# Reshaping a nanobody against bacteriophage lambda head decoration protein D

The nanobody covered a surface of bacteriophage lambda head decoration protein D built mostly from loops, with a few strand residues between them. One side was polar and charged, while the other offered small aliphatic side chains, prolines and accessible backbone.

Target sequence: MASLETMTGVTYDELIAGPEVATMTKNVTFKSGTNVKRGALLSIDAGTGKVIATPAAIAAVEADAEHNIEAQDAVPAGVAVYIAKEDVDASAADAVGTVYTRGFFNREKLIASTGDTVTGHEEELRGVGIVLSSLK

Starting nanobody: QVQLVEYGGGSVQAGGYLRLSCVASGSNFVYFSMGWYRQAPGKERELVASITYEGKTNYADSVKGRFTISRDNAKNTVYLQMNSLKPEDTAVYYCAARPSWAPGLLYWGQGTQVTVSS

Folding the sequences together gives this model.
């Protein structure tokens, strides 16, 4: 049977892939400076315990004595542990918002930070009960 | 990729002032605590001042009341206003970024020389 119509006449974002994993949510404090859309990958800020958009990794810098460049270690990406349930604008101050702590999500609707990927976080998300749909 | 570039170093007489700036490029500036460190010849690099994204500051005892750290998050810039400079403030000053999700690591700028003559 062809899927020719929106069942309700309302555009769904289709973030939830299905009921195979029960969704669980909680309210958290988003750290000042954070601005995320529903579906964003989220990490916990180590210093404050507040929620941030999962940061992309930063590449290492090799030493270059001719240009006075010191070696610098790579900074790993943040560890994704939640999915944003709603848009949260904490750009000016901390804000409370709701996150998913568990569920089954459509990988194509998740949002990684610029320079990052959703796939790179799949195993750590699975470890906390956030399962992603299969690749198409 | 983050790059940190310091500006504003130079020579000044004791009692004078300088303002350093550090411009950060790249993503995620909002998730960095920023700081100024200094290193005099033959000494270890030491923290001078730090500031979180929210504006919480910390200062070394040797500079309290004389130095002020601030940040302009819209311009990805951190400043160090250095007043009442002393010859013992002579050092290379480094901008540093501490990622909040990996706080054991520091990302460094190239440094700028500050020389305070008596």
């Amino acid at each position: 049977m062809a899927s020719l119509e929106t069942m309700t006449g309302v555009t769904y974002d289709e973030l939830i892939a299905g009921p195979e994993v029960a969704t669980m949510t909680k309210n958290v404090t988003f750290k000042s400076g954070t601005n995320v859309k529903r579906g964003a990958l989220l990490s916990i800020d180590a210093g404050t315990g507040k929620v941030i958009a999962t940061p992309a990794a930063i590449a290492a810098v090799e030493a270059d004595a001719e240009h006075n460049i010191e070696a610098q270690d790579a900074v790993p990406a943040g560890v994704a542990v939640y999915i944003a349930k709603e848009d949260v604008d904490a750009s000016a101050a901390d804000a409370v918002g709701t996150v998913y702590t568990r569920g089954f999500f459509n990988r194509e609707k998740l949002i990684a930070s610029t320079g990052d990927t959703v796939t790179g976080h799949e195993e750590e998300l699975r470890g906390v009960g956030i399962v992603l749909s299969s690749l198409k | 990729q983050v790059q940190l570039v310091e500006y504003g170093g130079g020579s000044v007489q004791a009692g004078g002032y300088l303002r350093l700036s550090c411009v950060a490029s790249g993503s995620n500036f909002v998730y960095f605590s920023m700081g100024w460190y200094r290193q005099a010849p033959g000494k270890e690099r030491e923290l001078v001042a730090s500031i979180t994204y929210e504006g919480k500051t910390n200062y070394a005892d040797s500079v309290k009341g004389r130095f002020t750290i601030s940040r302009d998050n819209a311009k990805n810039t951190v400043y160090l206003q250095m007043n009442s400079l002393k010859p013992e403030d002579t050092a290379v000053y480094y901008c540093a970024a501490r990622p909040s999700w990996a706080p054991g690591l520091l990302y460094w700028g190239q440094g700028t020389q500050v020389t305070v003559s008596s």

All structures and binding outcomes here were computed, not measured. Residues are numbered sequentially along each chain, without an antibody numbering scheme. Each variant was made from the parent, meaning the best design so far, and its swaps were discarded unless described as kept.

## Glu54 to Ser

With Glu54 swapped to Ser, predicted binding was far weaker than in the parent. This CDR2 glutamate had only grazed target Lys31 and Ser32, yet the variant could not be placed reliably on the target. Such faint contacts did not explain so large a loss.

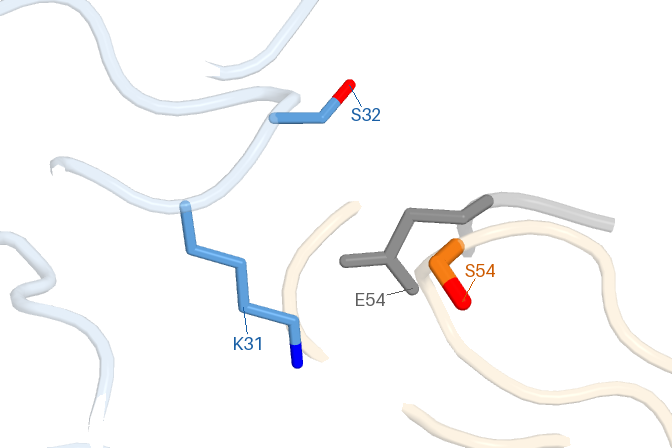
Binder Glu54 (gray) to Ser (orange), overlaid on the parent's pose beside target Lys31 and Ser32 (blue). In every panel, a dashed line is a polar contact in that particular model; the text counts only contacts that most of the models share.

## Tyr107 to Lys

Tyr107 to Lys against the parent gave the predicted advantage to the variant. The CDR3 tyrosine had rested against target Ile58, Val61 and Gln72. Lysine lay along Ile58 and Val75 and hydrogen-bonded to the backbone of Ala59 and Asp73. Its flexible chain probably preserved nonpolar contact while bringing an amine to the loop's carbonyls. The swap was kept.

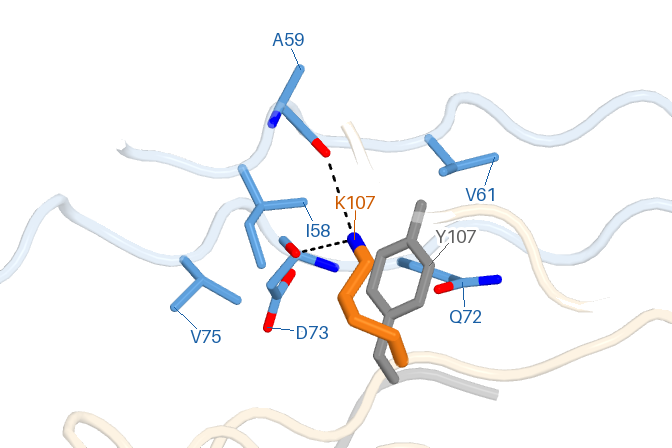
Binder Tyr107 to Lys, with target Ile58, Ala59, Asp73 and Val75.

## Ser100 to Val

The verdict on Ser100 to Val was a large predicted loss. The CDR3 serine had hydrogen-bonded to target Asp45, and its backbone to that of Ala46. Valine lacks a hydroxyl, but with no trustworthy pose the cause remained uncertain.

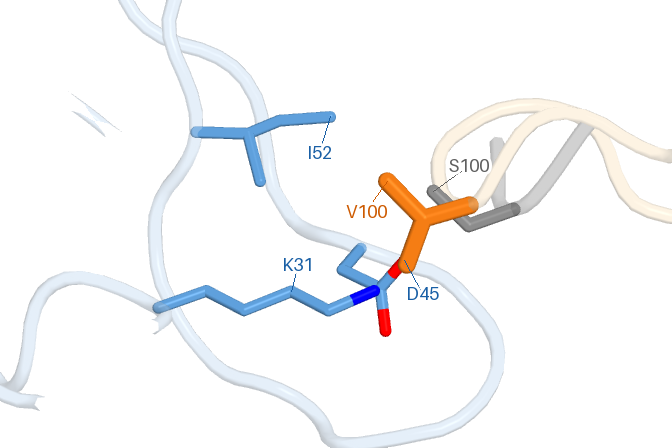
Binder Ser100 to Val, overlaid on the parent's pose near target Lys31, Asp45 and Ile52.

## Tyr31 to Asp

In the Tyr31 to Asp variant, modelled binding was weaker than in the parent. The CDR1 tyrosine had contacted target Ile52 and Ala53 and hydrogen-bonded to Thr34 and the Ala53 backbone. The short, charged aspartate scarcely reached this patch, and binder Ser100 also lost its backbone bond to target Ala46.

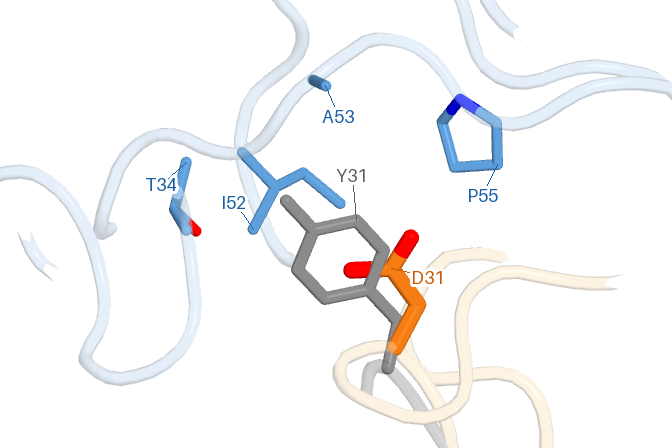
Binder Tyr31 to Asp, with target Thr34, Ile52, Ala53 and Pro55.

## Tyr53 to Arg and Glu54 to Thr

Pairing Tyr53 to Arg with Glu54 to Thr left a large predicted advantage with the parent. Tyr53 had leaned on target Gly33, and Glu54 had brushed Lys31 and Ser32. No dependable pose emerged. A more positive CDR2 may have been unwelcome beside target Lys31, but neither swap was tested alone.

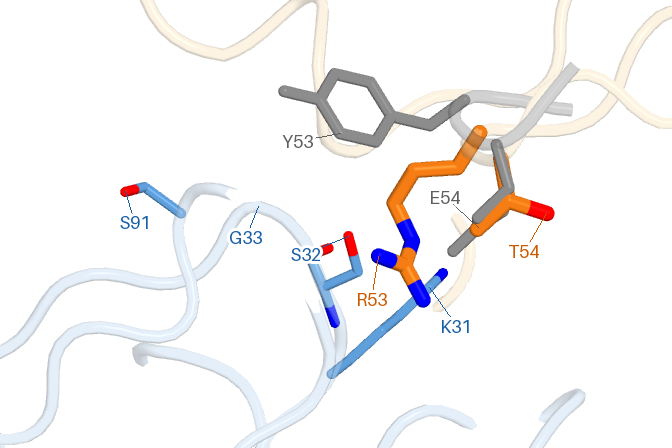
Binder Tyr53 to Arg and Glu54 to Thr, overlaid on the parent's pose near target Lys31, Ser32 and Gly33.

## Trp101 to Tyr and Lys107 to Tyr

For Trp101 to Tyr with Lys107 to Tyr, the computed verdict was a large loss. The CDR3 tryptophan had nestled among target Pro55, Ile58, Val75 and Gly78 and hydrogen-bonded to the Pro76 backbone. Lys107 had gripped the same region. With both replaced, the nanobody found no convincing position.

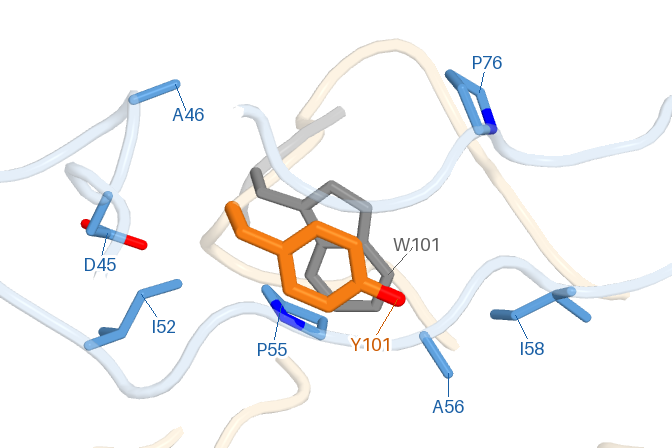
Binder Trp101 to Tyr, overlaid on the parent's pose near target Pro55, Ile58 and Pro76.

## Leu105 to Phe

With Leu105 swapped to Phe, predicted binding was about as strong as in the parent. The CDR3 leucine had touched target Val75, whereas the ring also covered Ala74 and Pro76. Binder Lys107 lost its bond to the target Asp73 backbone, perhaps offsetting the broader contact. Leucine stayed.

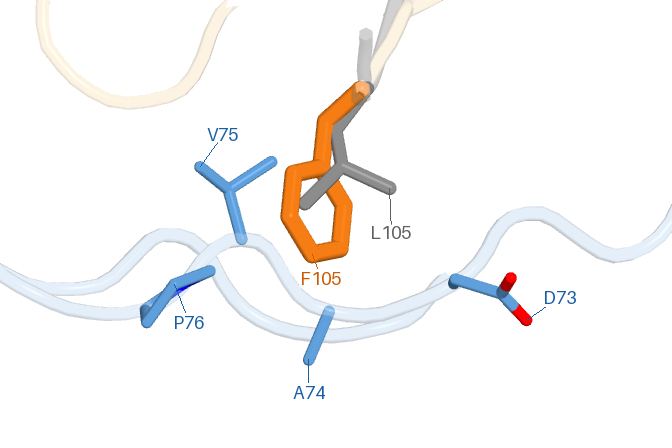
Binder Leu105 to Phe, with target Ala74, Val75 and Pro76.

## Phe32 to Tyr and Lys107 to Tyr

Against Phe32 to Tyr plus Lys107 to Tyr, the parent held a large modelled advantage. Residue 32 nearly lost contact with target Ile58, and binder Trp101 lost it too. Tyr107 still bonded to the target Ala59 backbone, but not to Asp73. The cluster around Ile58 appeared to loosen, and either swap could have contributed.

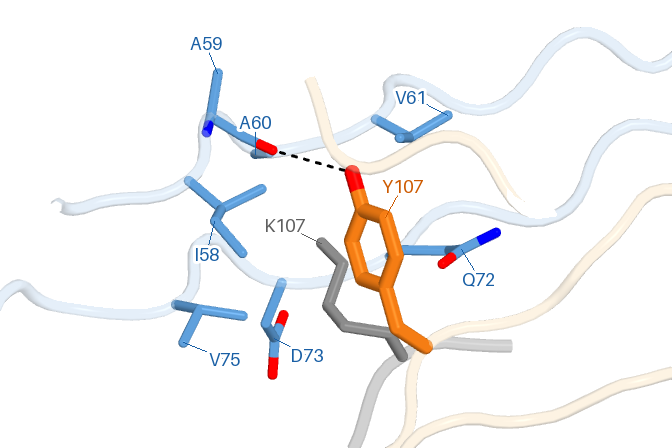
Binder Lys107 to Tyr, with target Ile58, Ala59, Gln72 and Asp73.

## Trp101 to Tyr

Trp101 to Tyr alone was judged a large predicted loss. Tyrosine met target Ile52, Pro55 and Val75 but gave up Ile58, Gly78 and the hydrogen bond to the Pro76 backbone. The site seemed to favor the indole, which combines a broad face with a hydrogen-bond donor.

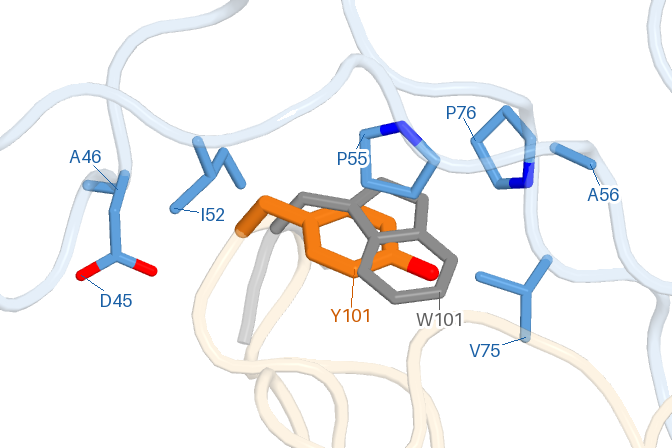
Binder Trp101 to Tyr, with target Ile52, Pro55, Val75 and Pro76.

## Tyr31 to Gln

The Tyr31 to Gln variant was expected to bind more weakly than the parent. Glutamine touched target Ile52 and Pro55 and retained the Ala53 backbone bond, but lost the bond to Thr34. Partial imitation of tyrosine's polar contacts, without its ring, was apparently insufficient.

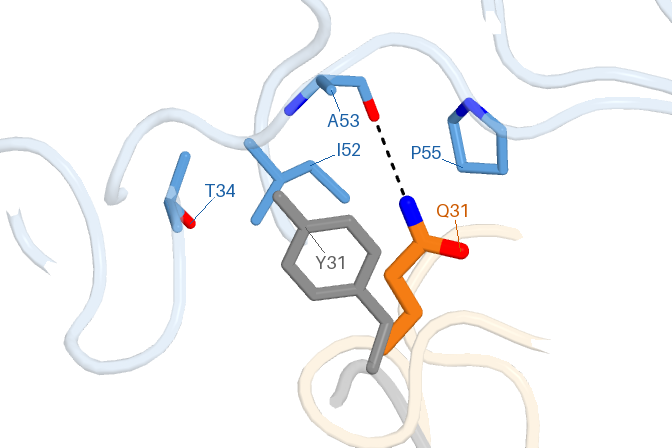
Binder Tyr31 to Gln, with target Thr34, Ile52, Ala53 and Pro55.

## Ser100 to Tyr

Ser100 to Tyr against the parent gave the parent a large predicted advantage. Serine had sat close against target Asp45 and Ala46, and the variant had no reliable pose. An aromatic ring may have been too bulky for that approach.

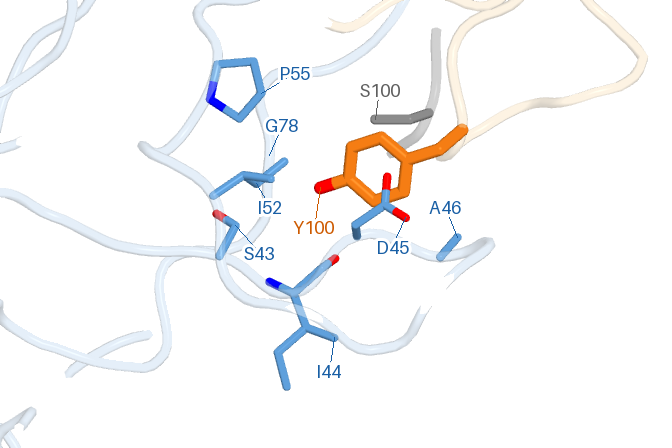
Binder Ser100 to Tyr, overlaid on the parent's pose near target Asp45, Ala46 and Ile52.

## Ser100 to Ile

The verdict on Ser100 to Ile was a large computed loss. Isoleucine's side chain could not replace serine's hydrogen bond to target Asp45, although the complex was too uncertain to show whether that was the reason.

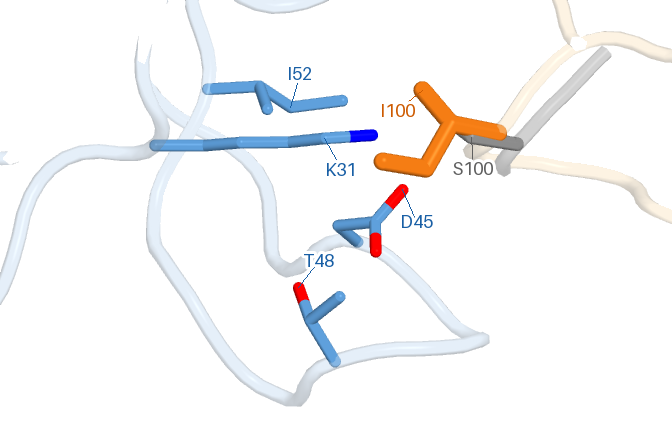
Binder Ser100 to Ile, overlaid on the parent's pose near target Asp45, Thr48 and Ile52.

## Ser100 to Val and Leu105 to Tyr

With Ser100 to Val and Leu105 to Tyr together, predicted binding was stronger than in the parent. Valine rested against target Asp45 and preserved the backbone bond to Ala46. Tyr105 spread beyond target Val75 to Ala74 and Pro76, and binder Glu54 gained a salt bridge to target Lys31.

Valine alone had fared badly in this same parent, so its effect depended on residue 105. Tyr105 was never tried alone, leaving open whether valine helped or was merely tolerated. Both swaps were kept.

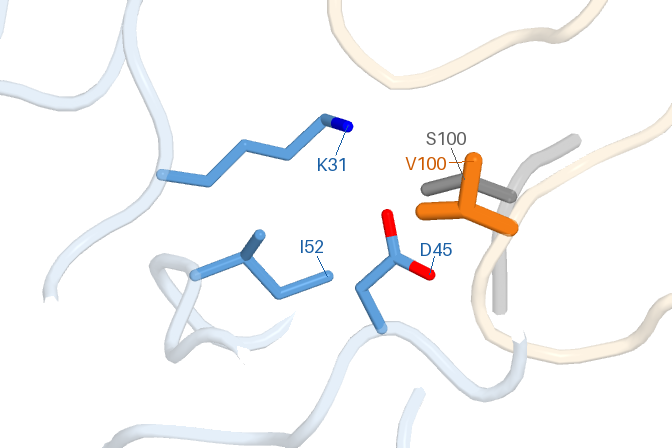
Binder Ser100 to Val, with target Lys31, Asp45 and Ile52.

## Tyr31 to Thr

Comparing Tyr31 to Thr with the parent, the predicted advantage went to the parent. Threonine retained contact with target Ile52 but lost Pro55 and the hydrogen bonds to Thr34 and Ala53. It was probably too short to span the patch, and new contacts from binder Val30 to target Lys31 did not compensate.

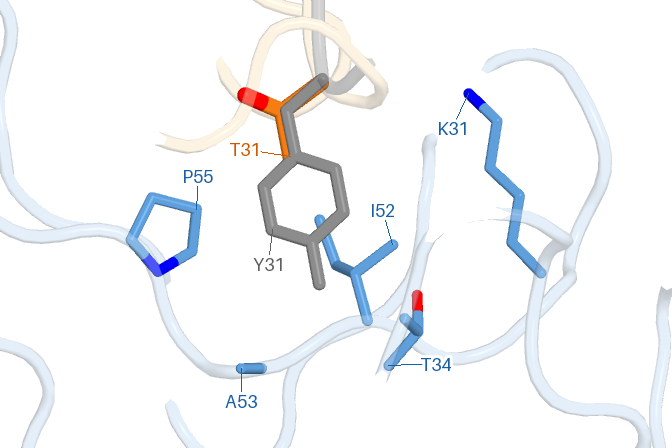
Binder Tyr31 to Thr, with target Thr34, Ile52, Ala53 and Pro55.

## Tyr53 to Ser

The verdict on Tyr53 to Ser was a predicted gain. The ring had lain against target Ser32, whereas serine hydrogen-bonded to Lys31. Binder Glu54 added contact with target Thr48 and a salt bridge to Lys50, and binder Asn28 bonded to the target Gly33 backbone. The smaller residue may have let CDR2 settle against the lysines. The swap was kept.

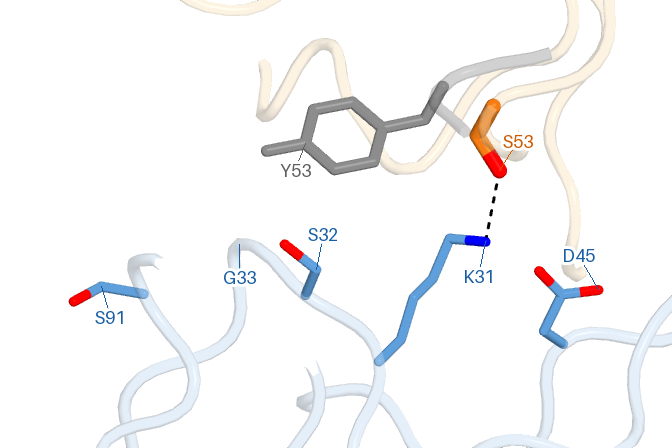
Binder Tyr53 to Ser, with target Lys31, Ser32 and Gly33.

## Ser53 to Tyr and Lys107 to Tyr

In the variant combining Ser53 to Tyr and Lys107 to Tyr, modelled binding was far weaker than in the parent. Both rings touched the target, but residue 53 lost its hydrogen bond to target Lys31, and residue 107 its bonds to the Ala59 and Asp73 backbone. This agreed with the earlier single swaps at both positions.

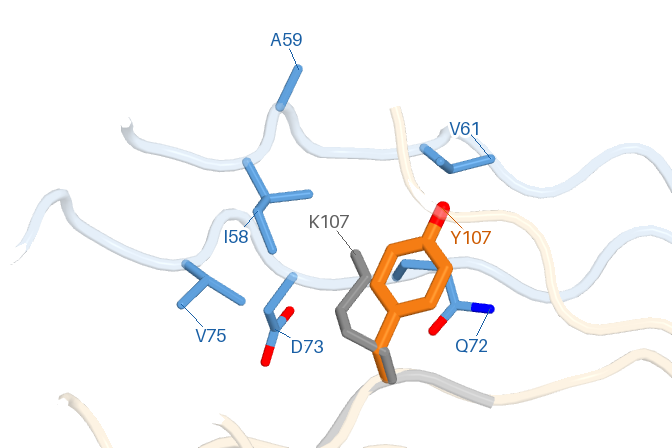
Binder Lys107 to Tyr, with target Ile58, Ala59, Gln72 and Asp73.

## Glu54 to Asp and Val100 to Leu

Glu54 to Asp with Val100 to Leu left the predicted advantage with the parent. Aspartate retained the charge but lost the salt bridges to target Lys31 and Lys50, plausibly through its shorter reach. Leucine touched target Lys31 and Asp45 but lacked valine's backbone bond to Ala46. The two effects could not be separated.

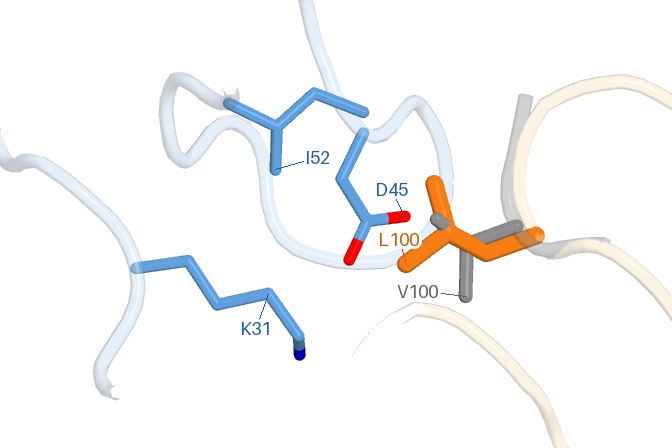
Binder Val100 to Leu, with target Lys31, Asp45 and Ile52.

## The resulting nanobody and what the target favors

The best design carried Tyr53 to Ser, Ser100 to Val, Leu105 to Tyr and Tyr107 to Lys. It was predicted to bind far better than the starting nanobody, with a confidently modelled interface.

Final nanobody: QVQLVEYGGGSVQAGGYLRLSCVASGSNFVYFSMGWYRQAPGKERELVASITSEGKTNYADSVKGRFTISRDNAKNTVYLQMNSLKPEDTAVYYCAARPVWAPGYLKWGQGTQVTVSS

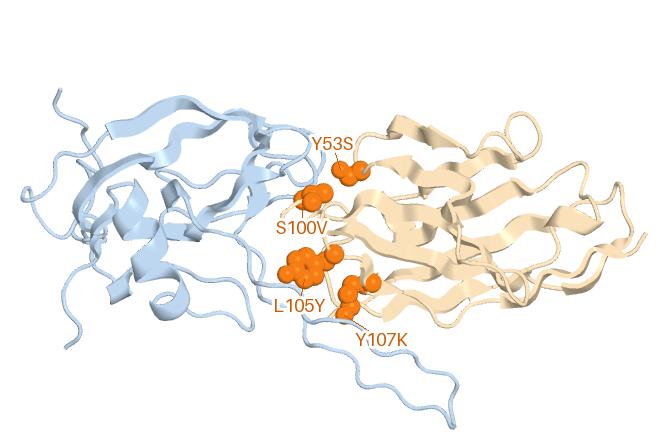
The final complex, with the target pale blue, the binder pale orange and side chains that differ from the start as orange spheres.

On the target's nonpolar side, around Pro55, Ile58 and Val75, the predictions favored binder side chains that combined packing with hydrogen bonds to exposed backbone: Tyr31, Trp101 and Lys107, with Phe32 adding nonpolar contact. Facing target Lys31 and Lys50, they favored a small polar residue at binder position 53 and the charge and reach of glutamate at 54. Position 100 suited a compact residue that preserved the backbone bond to target Ala46, either serine or, when accompanied by Tyr105, valine.

The predictions argued against smaller replacements at 31, 54 and 101, tyrosine at 53 or 107, and bulky residues at 100. They also cautioned against dismissing a swap after one test, since a change elsewhere in the loop could reverse its outcome.